Editing a nanobody against the immunity protein Imm2

The target, Imm2 from Pseudomonadota: MTEDRVTYGEIRAWFLGSYYSYCRGKLSDKSPWTEGESEVGYAYMELENSFDMPVEKLMLEVLTLVLSAGRSSKAVEKYHLDIISELLKEIDISSALAGLPSEEAAELRTDLKVLGLY

The starting binder, a 123-residue nanobody: QVQLQESGGGLVQAGGSLRVSCAASGRTSYIKATAWFRQAPGKEREFLAAMRVDDDALYGDSVRGRFTISRDYAKNSVDLQLDGLRPEDTAVYYCAAQRSFWLTPRERFYRYWGQGTQVTVSS

Predicted structure:
């Protein structure tokens, strides 16, 4: 298997690291937060321009929706689903899953099923 | 490829009001949110308000209740109504736009910026 491709687990680790950093910052009062700011939104924004491969972008979009489930507006959900829809025109999901370590493929498959995309 | 142009600045007496407007041109489909910031001499740029393309809005705590962000559909602009103005509101007011659908007060996420419009509040 190729180990030079970014995996789902690696993207999740980066996303959650950023997410938790924002959560800790909010609690510390070091940088006052305006009502309406979103830790998930910031984690997404830090990473949204970091990946060139469509499959990596898809993984980020899937993680964002799963982690924001029930906590984001319908408009935000639609925005990300529209991006996923465009990415799926370029991505063979079966090939993407086969290219991941089996544990990470199972995780991505589960997340896709949660979103109704698999 | 997005240009932003502010208008509506000027001189006003304390207690007065002004409306500043932000018009966008170029590839405006890139814009998902438009914000207003200000910068007084010698101070850091300060977030005032932002509006997303679906009209959801975010306000800075210091201006909540005094400033109102809105979309003018006739002019196709994003406006900031400045009420109850005080001399300390004197600043250059900047329009900024971002490509992300997530609202934020943090200027580092705004890619496009206007030249600014001066608002001066006399005592």
């Amino acid at each position: 298997m190729t180990e030079d491709r970014v995996t789902y687990g690696e993207i999740r680790a980066w996303f959650l690291g950023s997410y938790y950093s924002y959560c800790r910052g909010k609690l510390s009062d070091k940088s006052p937060w305006t009502e309406g700011e979103s830790e998930v939104g910031y984690a997404y924004m830090e990473l949204e321009n970091s990946f060139d491969m469509p499959v990596e972008k898809l993984m980020l979009e899937v993680l964002t929706l799963v982690l924001s489930a029930g906590r984001s507006s319908k408009a935000v959900e639609k925005y990300h689903l529209d991006i996923i829809s465009e990415l799926l025109k370029e991505i063979d999901i079966s090939s993407a899953l086969a290219g991941l370590p089996s544990e990470e493929a199972a995780e991505l498959r589960t997340d896709l099923k949660v979103l109704g995309l698999y | 490829q997005v240009q932003l142009q502010e208008s509506g600045g000027g001189l006003v007496q304390a207690g007065g009001s002004l409306r500043v407007s932000c018009a966008a041109s170029g590839r405006t489909s890139y814009i998902k949110a438009t914000a207003w910031f200000r910068q007084a001499p010698g101070k850091e740029r300060e977030f005032l308000a932002a509006m997303r393309v679906d009209d959801d809005a975010l306000y800075g705590d210091s201006v909540r209740g005094r400033f109102t962000i809105s979309r003018d559909y006739a002019k196709n602009s994003v406006d900031l109504q400045l009420d109850g103005l005080r001399p300390e509101d004197t600043a250059v007011y900047y329009c900024a736009a971002q490509r992300s659908f997530w609202l934020t007060p943090r200027e580092r996420f705004y890619r496009y910026w206007g030249q600014g419009t001066q608002v001066t509040v006399s005592s």

The site spans helical target residues, including Tyr42, Met45, Glu46, Ala75, Val76, Tyr79 and His80, and loop residues such as Thr34 and Glu37. The nanobody meets it mostly through CDR3. Numbering runs sequentially along each chain, without an antibody scheme.

All structures and outcomes here are model predictions, untested by experiment. Each mutant is built on and compared with the best design so far, called the reference.

Q: Does Phe101Leu raise predicted binding?

A: It doesn't; it lowers it sharply. In the reference, this CDR3 phenylalanine rests against the target's Ala75, Val76 and Tyr79. Leucine is also hydrophobic but has a different shape, and the mutant cannot be placed reliably on the target. Hydrophobicity alone appears insufficient here.

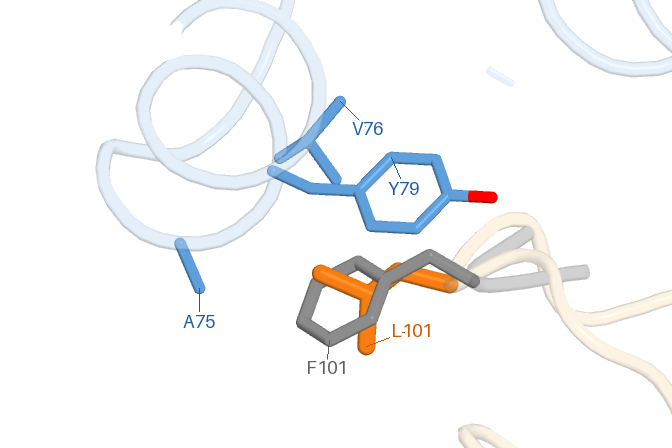
Phe101Leu beside target Ala75, Val76 and Tyr79, with the old side chain gray, the new one orange and target residues blue. Dashes in these pictures mark polar contacts in a single prediction; the text follows the consensus of the predictions, so the two can differ.

Q: Is Ser100Ile likely to hurt the interaction?

A: Yes, the prediction is much worse. The small CDR3 serine sits against the target's Met45, while the isoleucine mutant has no dependable binding position. A branched, bulkier side chain may not fit the local loop geometry.

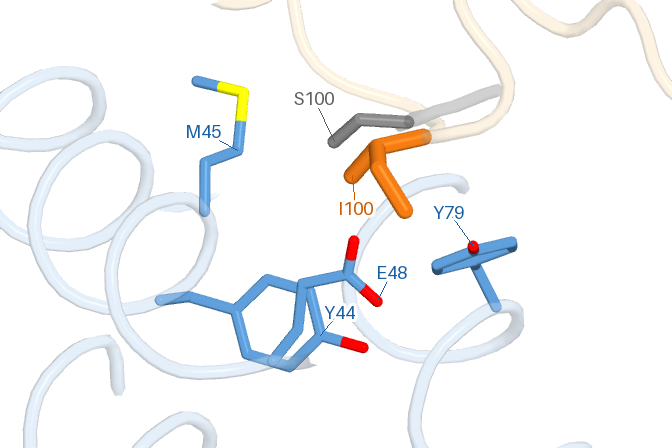
Ser100Ile with target Tyr44, Met45, Glu48 and Tyr79.

Q: Could Leu103Phe boost predicted binding?

A: Yes, it likely does, and this mutant becomes the reference. The CDR3 leucine has no consistent target contact, whereas phenylalanine brushes the target's Gly36, Glu37 and Met45. Such light contact is a thin explanation, so the ring may also help shape the loop.

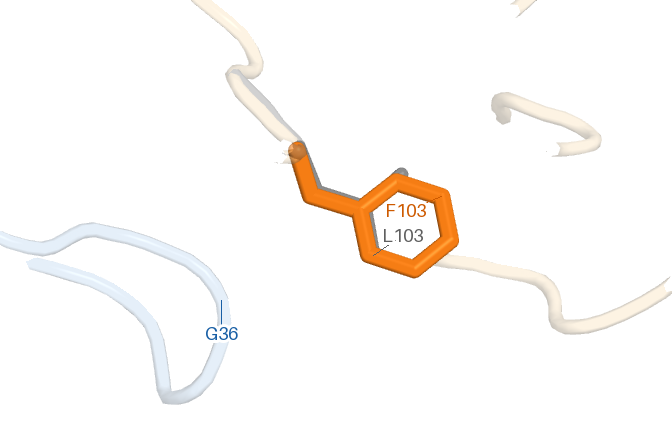
Leu103Phe near target Gly36.

Q: Do Arg52Lys and Leu58Trp together leave predicted affinity intact?

A: No, it drops steeply, and the reference stands. Both sit in CDR2, where Arg52 grazes the target's Ala75 and Val76, and Leu58 grazes its Thr34 and Gly36. The mutant's placement is uncertain. Lysine keeps the charge with fewer hydrogen-bonding options and tryptophan adds bulk, so either could be responsible.

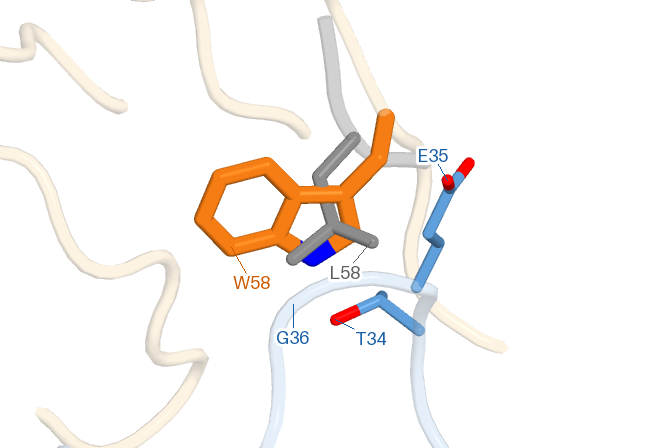
Leu58Trp with target Thr34, Glu35 and Gly36.

Q: Does Asp54Glu raise predicted binding?

A: It doesn't; it lowers it greatly. This CDR2 aspartate only skims the target's Ala75. Glutamate carries the same charge one carbon farther out, yet no convincing complex emerges. The contacts don't explain so large a loss.

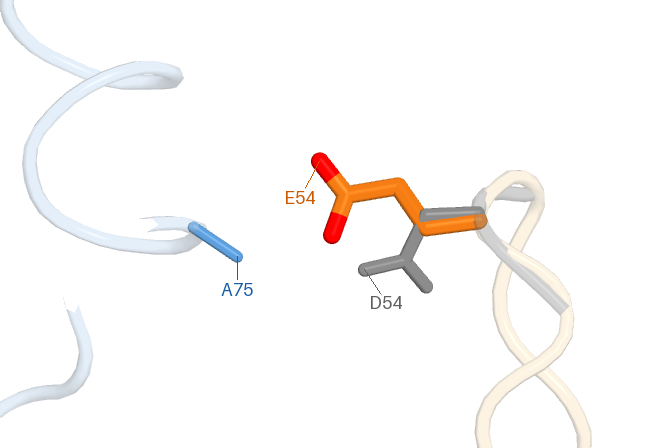
Asp54Glu, laid onto the reference pose, near target Ala75.

Q: Are Phe101Asp and Arg108Met likely to hurt the interaction?

A: Yes, the pair is predicted to hurt it badly, leaving no reliable pose. One edit brings a charge to the largely nonpolar patch at target Ala75, Val76 and Tyr79. The other removes a CDR3 arginine that hydrogen-bonds to the target's Tyr22 and forms a salt bridge with its Glu46. Both are plausible causes.

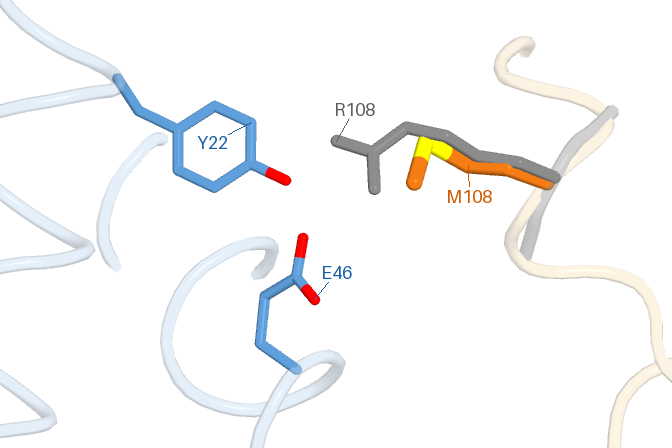
Arg108Met, laid onto the reference pose, with target Tyr22 and Glu46.

Q: Could Phe101Tyr boost predicted binding?

A: No, it likely reduces it by a wide margin. Tyrosine keeps the ring that meets the target's Ala75, Val76 and Tyr79, but the mutant finds no settled position. The added hydroxyl may lack room or a polar partner.

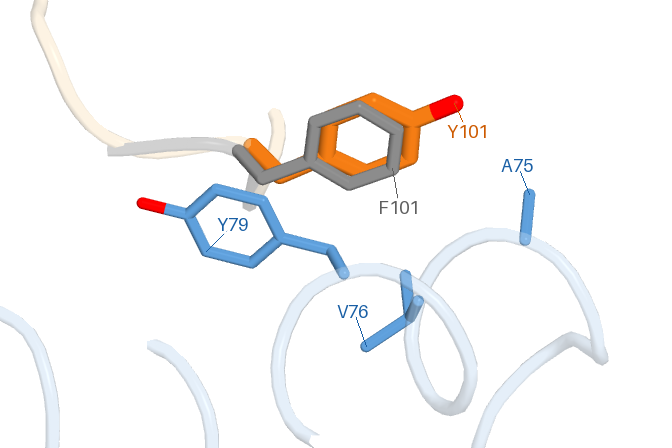
Phe101Tyr with target Ala75, Val76 and Tyr79.

Q: Do Leu58Gly and Arg108Leu leave predicted affinity intact?

A: No, it falls heavily, and the pose is unresolved. Glycine gives up the side chain that brushes the target's Thr34 and Gly36, and leucine cannot supply arginine's polar bonds to its Tyr22 and Glu46. Losing those bonds is an appealing explanation, but neither edit is isolated.

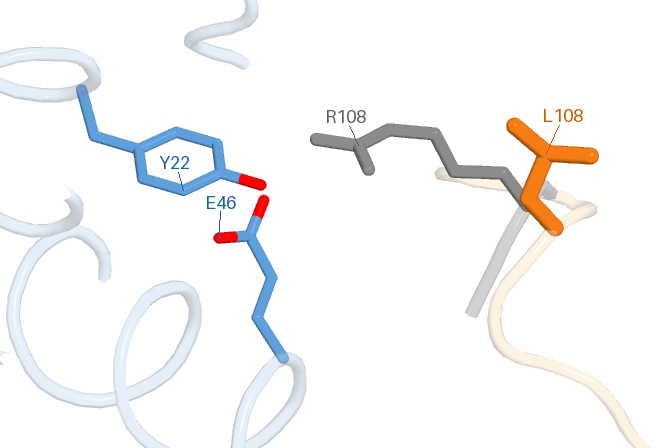
Arg108Leu with target Tyr22 and Glu46.

Q: Do Phe101Leu and Phe103Tyr raise predicted binding?

A: They don't; it ends up far lower, with no trustworthy placement. Leucine again replaces the ring against target Ala75, Val76 and Tyr79, while tyrosine adds a hydroxyl to the ring near target Gly36. Phe101Leu alone was very costly in the starting design, so this says little about tyrosine at binder position 103.

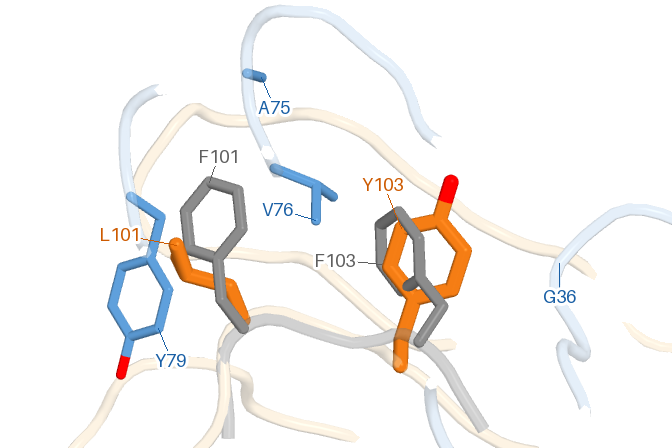
Phe101Leu and Phe103Tyr, laid onto the reference pose, with target Gly36, Ala75, Val76 and Tyr79.

Q: Is Phe101Val likely to hurt the interaction?

A: Yes, the prediction is worse, though less so than with leucine or tyrosine. Valine still touches the target's Ala75, Val76 and Tyr79, and the binder's Asp54 now settles against Ala75. A shorter side chain seems able to keep the pose, perhaps with a poorer fit. The reference stays.

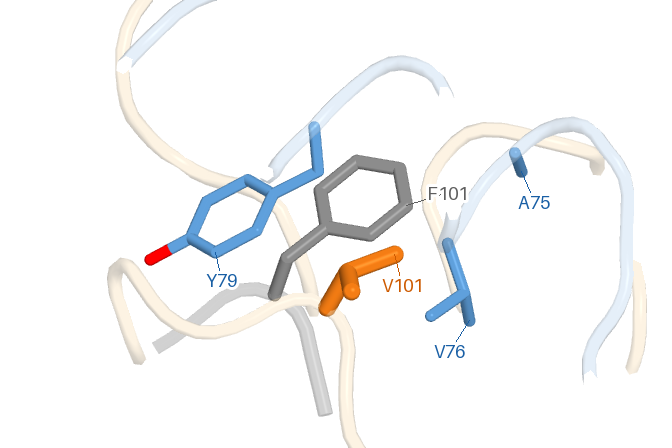
Phe101Val with target Ala75, Val76 and Tyr79.

Q: Could Phe103Leu with Glu107Ser boost predicted binding?

A: No, it likely reduces it a great deal. The restored leucine makes a backbone-to-backbone hydrogen bond with the target's Gly36, and CDR3 position 107 has no steady contact before or after. However, the binder's Thr104 loses its hydrogen bond to target Tyr42, and its Pro105 and Arg106 lose their packing and salt bridge, respectively, with target Glu37. The edits seem to disturb their neighbors in the loop.

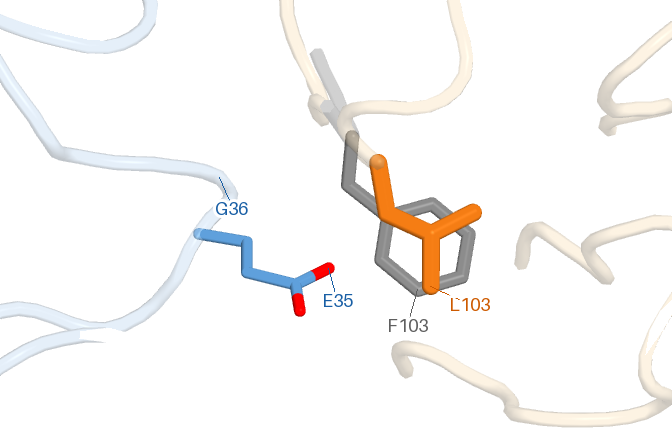
Phe103Leu near target Glu35 and Gly36.

Q: Do Arg52Tyr and Ser100Gly leave predicted affinity intact?

A: No, it drops a long way, and the binder's position becomes doubtful. Tyrosine removes a positive charge near the target's Ala75 and Val76, while glycine removes the side chain beside its Met45 and may loosen CDR3. Their effects can't be separated.

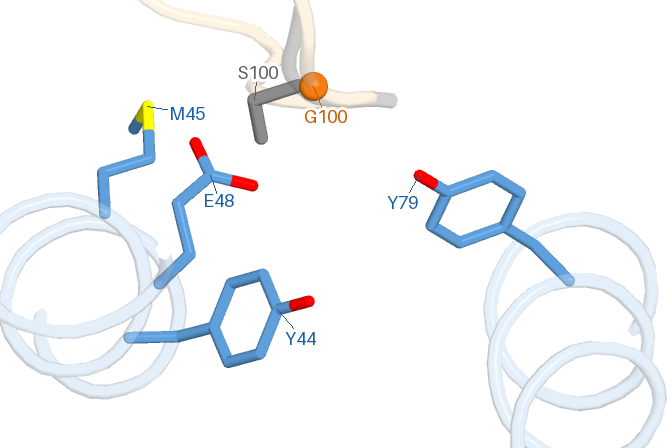
Ser100Gly, laid onto the reference pose, with target Tyr44, Met45, Glu48 and Tyr79.

Q: Do Arg52His and Thr104Arg raise predicted binding?

A: They don't; they lower it severely, and no clear pose results. The compact CDR3 threonine hydrogen-bonds to the target's Tyr42 and nestles against Tyr42 and Met45, where a long, charged arginine may not fit. Histidine's shorter reach toward target Ala75 and Val76 could also matter.

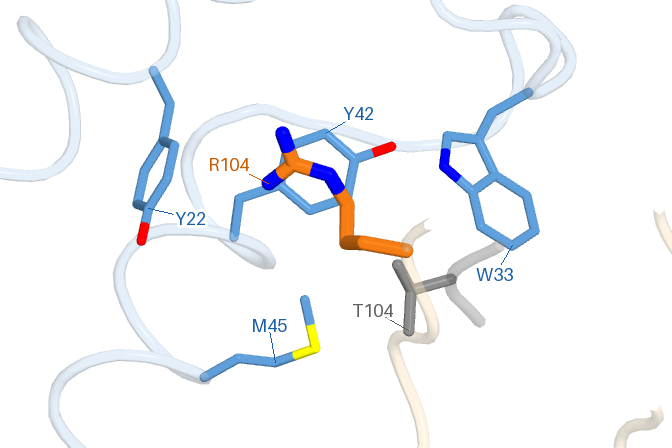
Thr104Arg with target Tyr22, Trp33, Tyr42 and Met45.

Q: Are Arg99Gly and Phe101Ala likely to hurt the interaction?

A: No, they should actually help, and this mutant becomes the reference, still carrying Phe103. In CDR3, Arg99 only grazes the target's Glu48, Asn49 and Tyr79, whereas glycine hydrogen-bonds to Tyr79 through its backbone. Alanine keeps contact with target Val76 and Tyr79 but gives up Ala75.

The binder's Arg52 and Asp54 now lie against that Ala75, and Arg52 gains a hydrogen bond to target Ser73, although binder Trp102 loses contact with target Tyr44. Trimming two large side chains may let CDR2 approach more closely. Neither edit is tested alone, so the credit belongs to the pair.

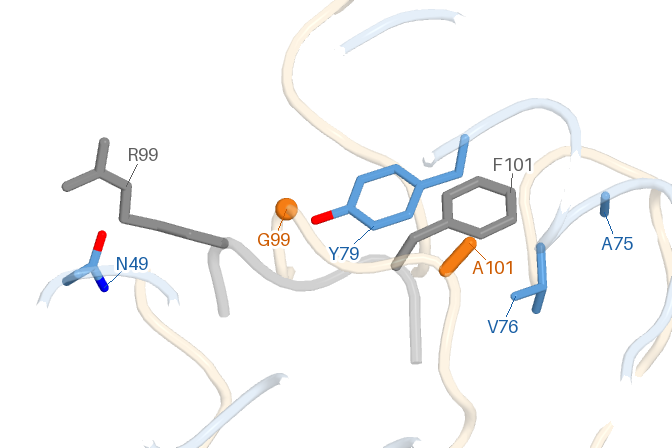
Arg99Gly and Phe101Ala with target Asn49, Ala75, Val76 and Tyr79.

Q: Could Ala57Thr with Leu58Lys boost predicted binding?

A: No, it likely reduces it substantially. CDR2 position 57 makes no steady contact either way, but lysine at 58 lies against the target's Trp33 where leucine met Thr34. The binder's Phe47, Phe103 and Pro105 also pick up Trp33. Meanwhile, binder Thr104 and Arg106 lose their hydrogen bonds to target Tyr42, and Thr104 its packing there too. The new contacts apparently don't repay that loss.

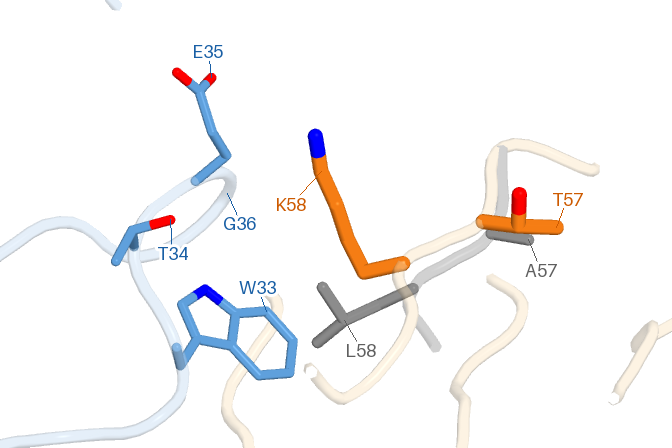
Ala57Thr and Leu58Lys with target Trp33, Thr34, Glu35 and Gly36.

The best design overall carries Arg99Gly, Phe101Ala and Leu103Phe. It is predicted to bind far better than the start, with a confidently modelled interface.

Its sequence: QVQLQESGGGLVQAGGSLRVSCAASGRTSYIKATAWFRQAPGKEREFLAAMRVDDDALYGDSVRGRFTISRDYAKNSVDLQLDGLRPEDTAVYYCAAQGSAWFTPRERFYRYWGQGTQVTVSS

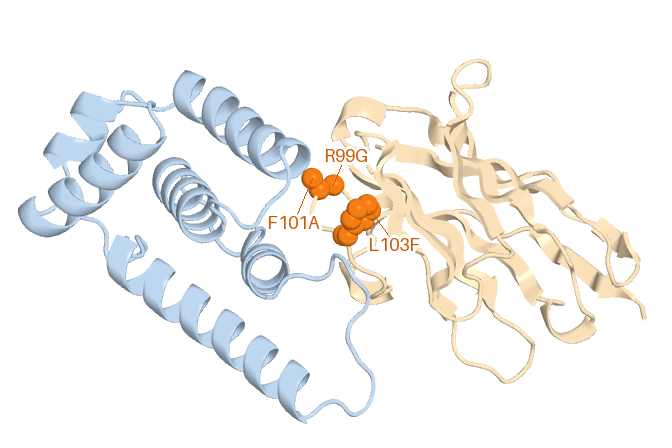
The final complex, with the target pale blue, the binder pale orange and side chains that differ from the start as orange spheres.

So what does this target want? The predictions favor an interface led by CDR3. The binder's Trp102, never edited, lies among target Ser38, Val40, Gly41, Met45, Ser68 and Val76 and hydrogen-bonds to His80. Its Phe109 covers target Tyr42, Met45 and Glu46, and its Lys32 in CDR1 leans on Tyr79.

Around these, the predictions favor binder arginines at 106 and 108 to pair with target Glu37 and Glu46, a compact hydrogen-bonding Thr104 at target Tyr42, a small Ser100, and phenylalanine over leucine at 103. Near target Tyr79 they favor Gly99 and Ala101 together, with CDR2 keeping Arg52, Asp54 and Leu58. The evidence for binder positions 52, 58, 104 and 108 comes from paired edits, and that for 106 from contacts alone.

They disfavor isoleucine at binder position 100, glutamate at 54, and swapping Phe101 alone for leucine, tyrosine or valine. They also disfavor mutants that give up hydrogen bonds to the target's Tyr42, even when new contacts appear elsewhere.